# Shaping a minibinder against a calcineurin-like phosphoesterase

The target was a protein containing a calcineurin-like phosphoesterase domain, and the sequence used may represent just one domain of it.

Target sequence: MFITSDLHFMHKRIREFAPEYRPWEDMDHMTEALIEAWNKCATTPGVKMWHLGDFCFGTEEDTRKIASRLQGDITYCVGNHDYSKHREVLAEYGEVVYYDEVKYQKLFFVLSHYPMASWNKQGRGSIMLHGHSHGSFPDEAYGKMLDVGWDAHGKILHFDEIISMMSKRDIVTVDHHKIIKGE

The site was built largely from loops. One stretch of the target ran from H8 through M10, H11, K12 and R13 into a helix bearing I14, E16 and F17. Another ran from C56 through F57, G58 and T59 to E60. A third held H81, Y83, S84, K85 and H86, and H134 completed the site.

The binder was a 73-residue protein with four helices.

Starting sequence: RRITLEDVEEFKDYLKENYGMDEEDIEEFASVLEKGIKKGYDYEELFKFIKKNIRDWYLPGLLDKLAERVESK

None of these binders was made or assayed, so every structure and binding effect described here is a prediction. Each variant carried one or two swaps in the binder and was compared with the incumbent, the best design up to that point.

## Helix 4 and the target's H11–R13 loop

The first variant was G61V, in helix 4, where the glycine only grazed the target's H11 and R13. It was predicted to bind more weakly and could not be placed on the target with confidence. Glycine lets a helix approach a surface closely, and a branched valine may have needed more room than was available.

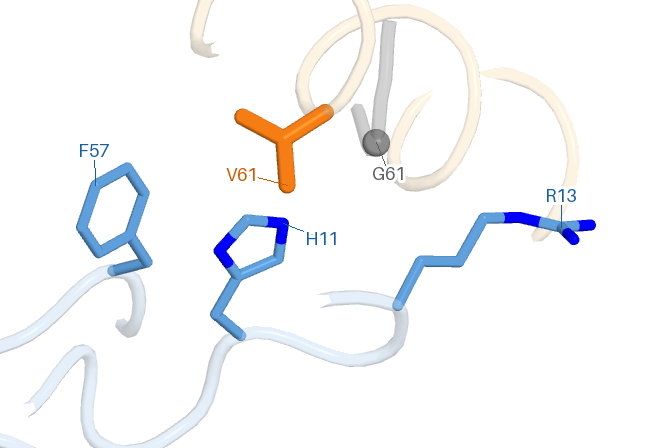
G61V beside target H11, R13 and F57, with the old side chain in gray, the new one in orange and target residues in blue, as in all the close-ups. Here and below, any dashes link polar atoms that lie close in one sampled model; the discussion ignores those that don't recur across predictions.

Y58W/D64G changed two positions in the same helix. Binder Y58 had rested against target F57, while binder D64 had packed on target R13 and formed a salt bridge with it. Predicted binding was greatly reduced, and no reliable pose emerged. The larger ring may have fitted poorly, and glycine both removed a charge and could have loosened the helix. The two effects could not be separated.

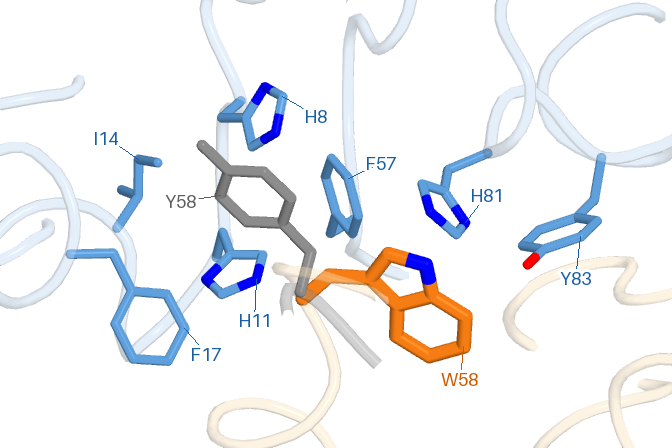
Y58W, with the variant laid onto the earlier design's pose, among target H8, H11, I14, F17, F57, H81 and Y83.

D64A removed the same partner of target R13 with no accompanying swap. This was expected to hurt, and the binder's placement was again uncertain. Alanine suits a helix well, so the likelier cost was losing the carboxylate opposite the arginine. The starting design remained the incumbent.

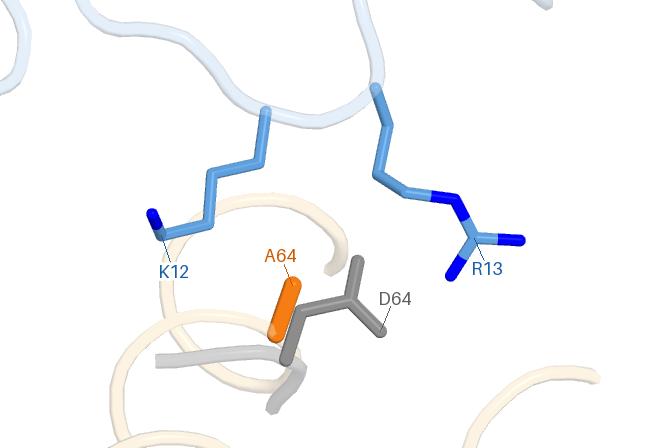
D64A near target K12 and R13.

## Helix 3 and the flanks of the interface

F47Y added a hydroxyl to a ring in helix 3 that had lain against the target's R13 and F17. The variant was predicted to bind more tightly and became the incumbent. The tyrosine still packed on R13, but it now met target E16 in place of F17 and hydrogen-bonded to it. Binder K51 also gained a salt bridge with E16. Tyrosine probably suited this spot because its ring could lie along an arginine while its tip satisfied a neighbouring acid.

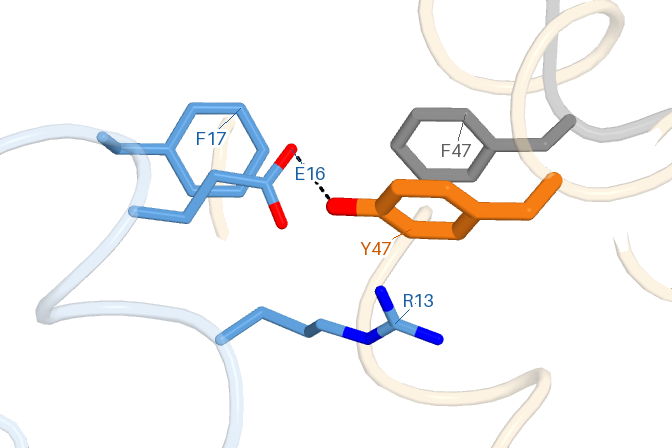
F47Y with target R13, E16 and F17.

L62Y enlarged a helix 4 leucine that had no consistent contact with the target. Predicted binding was reduced. The tyrosine merely brushed target F57 and Y83, while binder W57 lost its backbone hydrogen bond to target H11 and its packing on target A18. Binder Y43 and D64 gained contacts, but the ring seemed to have shifted its surroundings without finding a good seat itself.

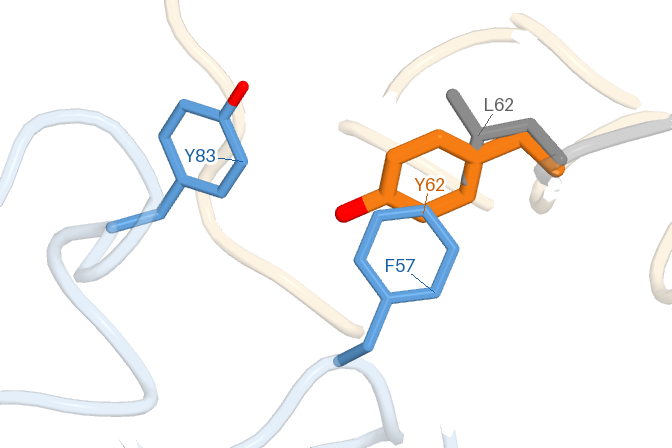
L62Y near target F57 and Y83.

E17K reversed a charge in helix 1, at a residue that only skimmed target K85. Predicted binding was essentially unchanged, and the incumbent stayed. The lysine was as loosely engaged with K85 as the glutamate had been, which suggested that this position was too peripheral for its charge to matter much.

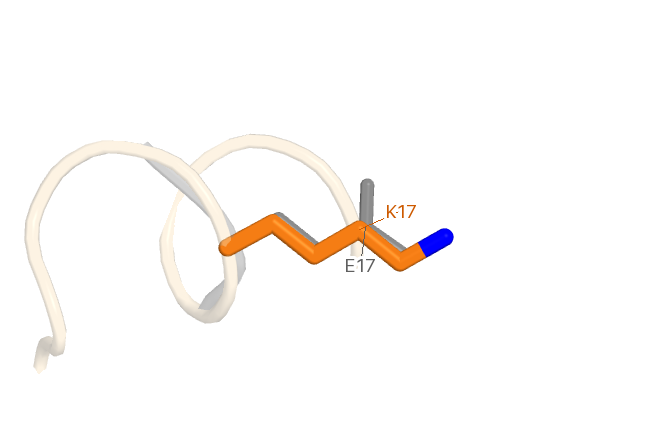
E17K, with no target residue close enough to be drawn.

## Binder position 58 and its neighbours

Y58M/K65H came next. In the incumbent, binder Y58 lay against the target's F57, H81 and Y83, and binder K65 formed a salt bridge with target D62. Together the swaps left predicted binding about where it was, and neither was kept. The methionine contacted target H8, H11, I14, F57 and H81, with a backbone hydrogen bond to H11. The histidine packed on target K12 and hydrogen-bonded to the backbone of M10 and F57. However, the D62 salt bridge was gone and binder D25 let go of target Y83, so gains and losses may have cancelled.

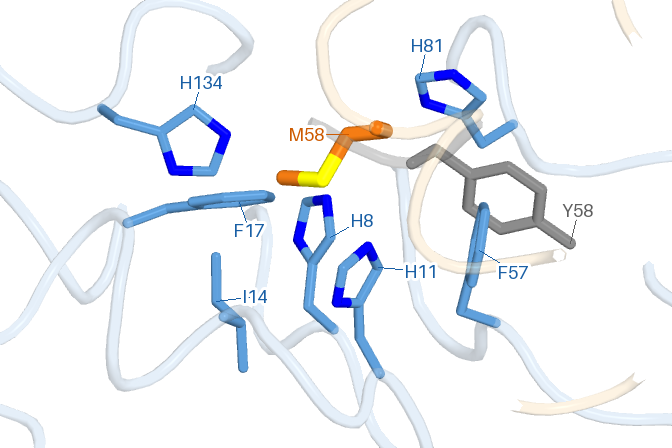
Y58M among target H8, H11, I14, F17, F57, H81 and H134.

Y58H put a smaller, more polar ring where the tyrosine had met target F57, H81 and Y83. This variant was predicted to bind more weakly. The histidine hydrogen-bonded to target H8 and H81 and packed against them, as well as H11 and F57, while binder D25 again lost target Y83. Burying a polar group costs its interactions with water, and the new hydrogen bonds perhaps failed to repay that cost.

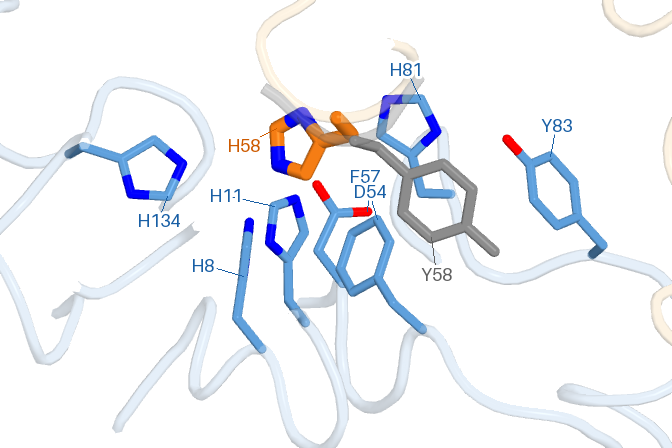
Y58H among target H8, H11, D54, F57, H81, Y83 and H134.

## Helices 1 and 4 around the target's F57 loop

E6K/N18H altered helix 1 twice. Binder E6 had no lasting target contact, and binder N18 had by now only a light touch on the target's T59, E60 and K85. Predicted binding was greatly improved, and this variant took over as incumbent, carrying F47Y with it.

H18 packed on target T59 and made a backbone-to-backbone hydrogen bond with E60, as the asparagine had in the starting design. Binder Y14 also settled on T59, Y19 on target F57, and W57 on target H8, although a few contacts around helix 3 and W57 were lost. The histidine may have seated helix 1 more firmly. K6 stayed clear of the target, but it could have acted through the binder's fold or overall charge, so neither swap could be credited alone.

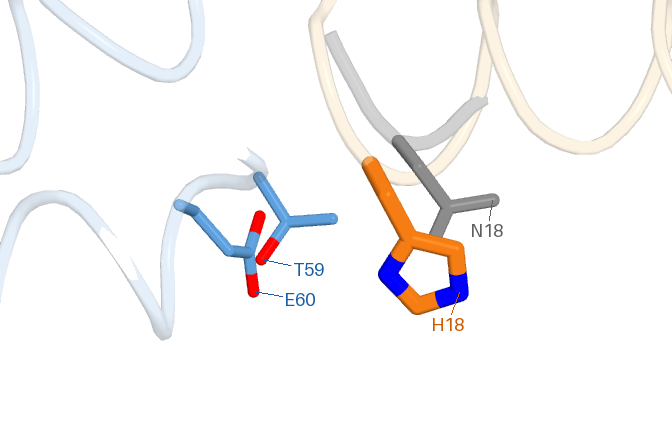
N18H beside target T59 and E60.

Y58M/G61V was built on this new incumbent. Binder Y58 now packed on the target's H8, H11, F57 and H81, with a backbone hydrogen bond to H11, and G61 lightly touched target H11, R13 and F57. The pair was expected to hurt badly. The valine pressed on H11, while the methionine lost H8 and H11 and lay against F57, H81 and Y83. Binder W57 also lost H11. Valine may have wedged the helix away from that loop, though methionine could have shared the blame.

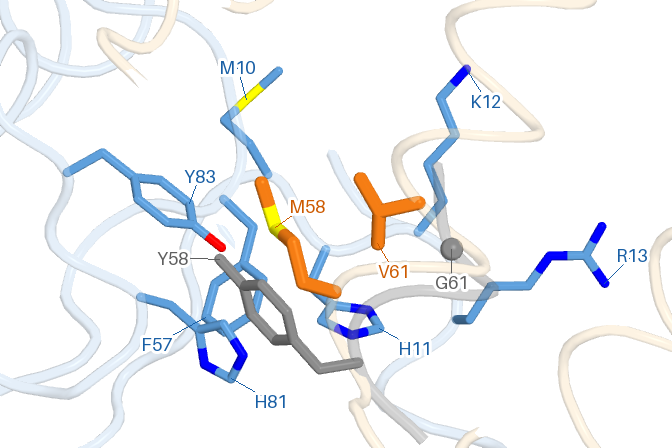
Y58M and G61V with target M10, H11, K12, R13, F57, H81 and Y83.

E17K/G61V combined the charge reversal, at a residue still just brushing target K85, with the same replacement of the glycine facing target H11, R13 and F57. The variant was predicted to bind far more weakly. K17 remained marginal, near target E60 and K85. V61 packed on H11 and R13, but binder W57 lost target H8 and H11, and Y19 lost target F57. Since E17K had been neutral earlier and G61V had been unfavorable alone, crowding by valine was the likelier cause.

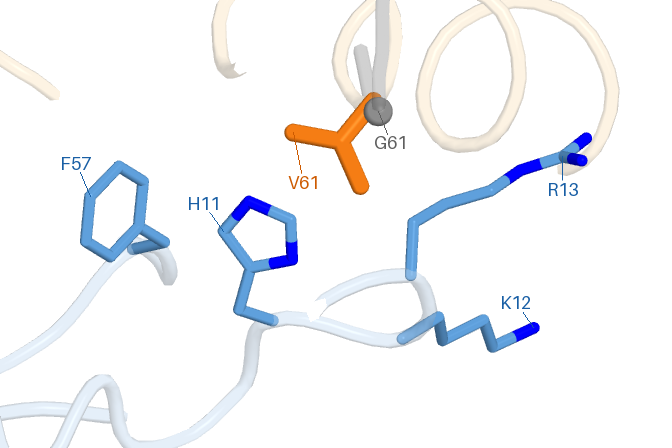
G61V against target H11, K12, R13 and F57.

L62Y was then tried on this incumbent, in which the leucine had come to pack on target F57. Predicted binding was sharply reduced. The tyrosine still met F57, but binder Y19 no longer did. Binder Y14 also left target T59, and Y47 lost its hydrogen bond to target E16. As before, the larger side chain appeared to disturb contacts well beyond its own position.

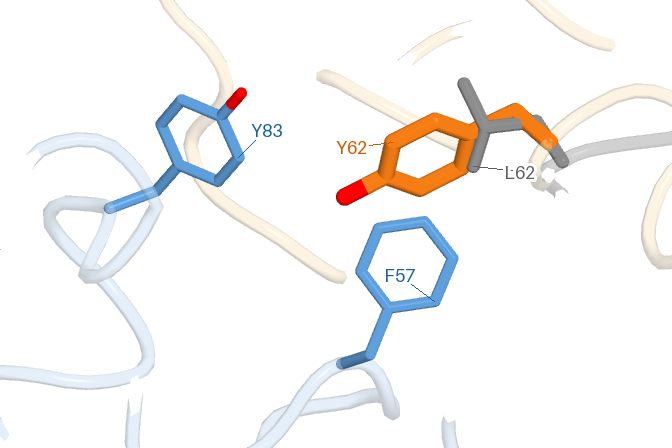
L62Y beside target F57 and Y83.

## The rim of the interface and the loops between helices

Y19L/K51E changed both helix 1 and helix 3. Binder Y19 had packed along the target's F57, G58 and T59, hydrogen-bonded to the F57 backbone and paired its own backbone with that of target K85. Binder K51 had formed the salt bridge with target E16. The variant was predicted to bind much more weakly, and the modelling gave no trustworthy arrangement. Leucine lacked the ring and hydroxyl, while glutamate would have set one acid against another. Either could have been damaging.

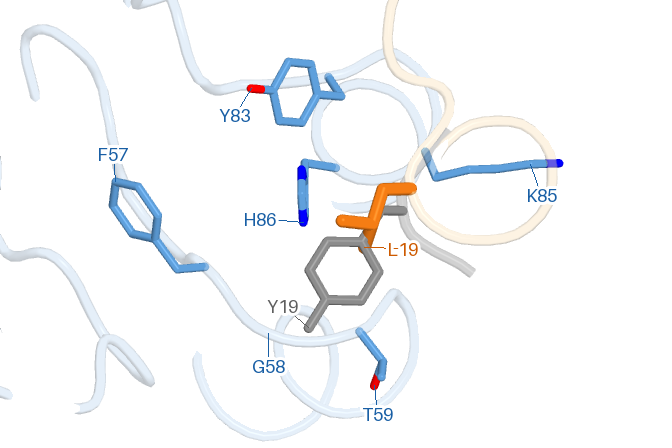
Y19L near target F57, G58, T59, Y83, K85 and H86.

K65H, this time alone, replaced a helix 4 lysine that lay on target F57 and hydrogen-bonded to the backbone of target M10. It was expected to hurt. The histidine kept a hydrogen bond to M10 and packed there, but lost F57. Binder W57 rearranged its contacts, and the salt bridge between binder K51 and target E16 disappeared. Lysine's long, flexible chain may have spanned the two loops better in this pose. The earlier neutral result with histidine had involved Y58M and a different incumbent.

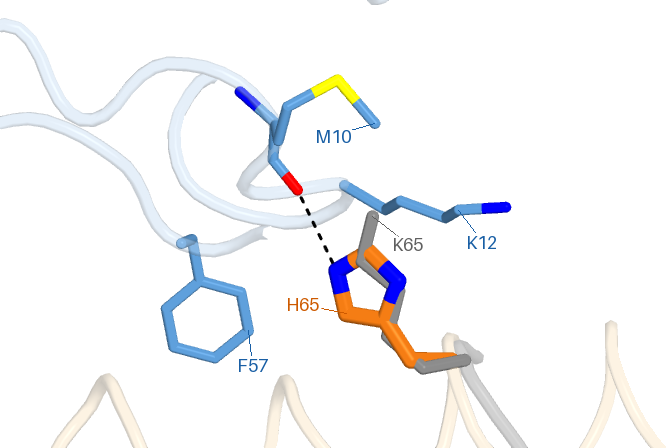
K65H with target M10, K12 and F57.

D42N neutralized a binder loop residue that made no regular contact with the target. It made no appreciable difference to predicted binding and was not adopted. The asparagine also stayed away from the target. The bridge from binder K51 to target E16 was absent here too, suggesting that it was not essential by itself.

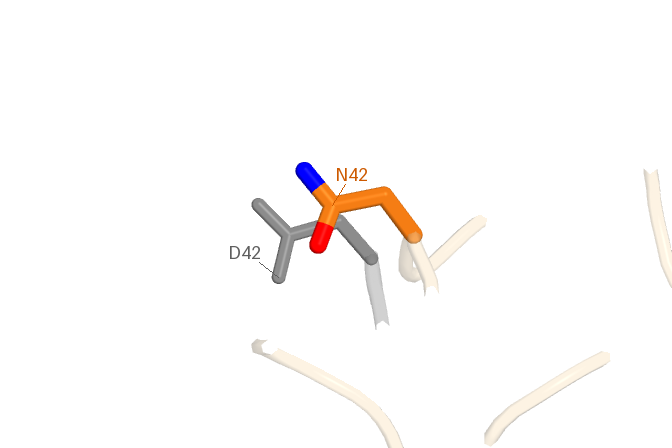
D42N, with no target residue near enough to be shown.

In G20V/K51N, the swaps replaced a loop glycine whose backbone hydrogen-bonded to target S84 and the lysine paired with target E16. Predicted binding was severely reduced, leaving the pose unresolved. Glycine just after a helix often adopts backbone angles that valine tolerates poorly, so the turn may have been distorted. Asparagine also removed the positive charge, and neither swap was tested separately.

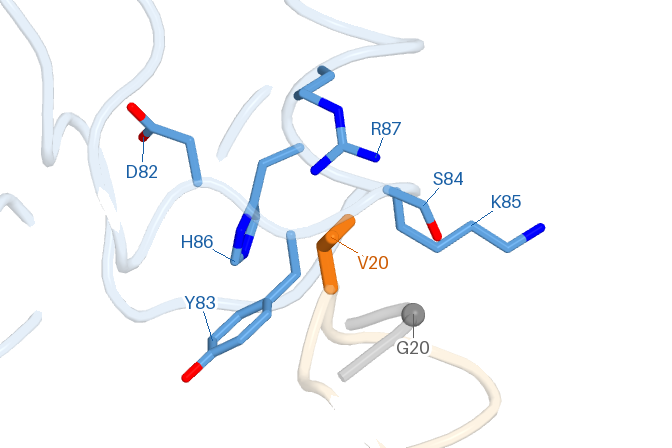
G20V, with the variant laid onto the earlier design's pose, near target D82, Y83, S84, K85, H86 and R87.

## The whole interface

The best design overall carried E6K/N18H/F47Y. It was predicted to bind far more tightly than the starting design, with a confidently modelled interface.

Final sequence: RRITLKDVEEFKDYLKEHYGMDEEDIEEFASVLEKGIKKGYDYEELYKFIKKNIRDWYLPGLLDKLAERVESK

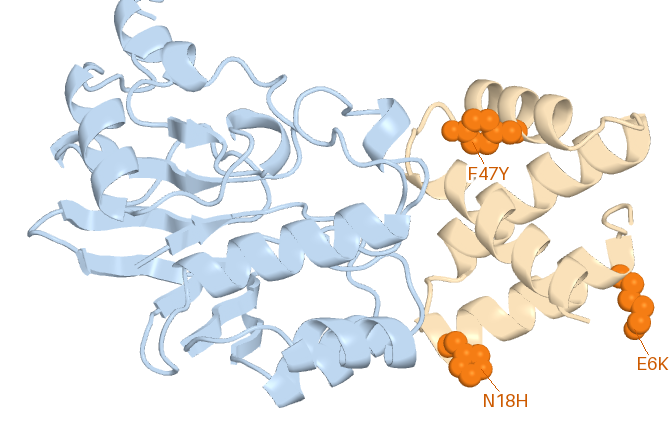
The final complex, with the target in pale blue, the binder in pale orange and the side chains that differ from the start as orange spheres.

## What this target wants from a binder

The predictions favor aromatic side chains against the target's histidines and its F57 loop. Binder W57 covered target H8, H11, I14 and F17, and Y58 lay against H8, H11, F57 and H81. Methionine at 58 was tolerated in one pairing, whereas histidine was disfavored. In helix 1, Y14, H18 and Y19 gathered around target T59, with H18 supported only in combination with K6. Binder G20 held target S84 through its backbone, and M21 and D25 met target Y83.

At the charged edge, the predictions favor a tyrosine at binder position 47, packing on target R13 and hydrogen-bonding to E16, and an acid at 64 opposite R13. Binder E68 and K51 complemented target K12 and E16, although their individual value was not established. Lysine was preferred at 65 in the final pose, while positions 17 and 42 accepted the charge changes tried.

The clearest thing to avoid is added bulk on the contact face of helix 4, where the predictions favor glycine over valine at 61 and leucine over tyrosine at 62. They also argue for leaving binder Y19 and G20 alone, though each was changed only alongside K51. Throughout, a new contact was a poor guide to predicted binding unless the surrounding interface held together.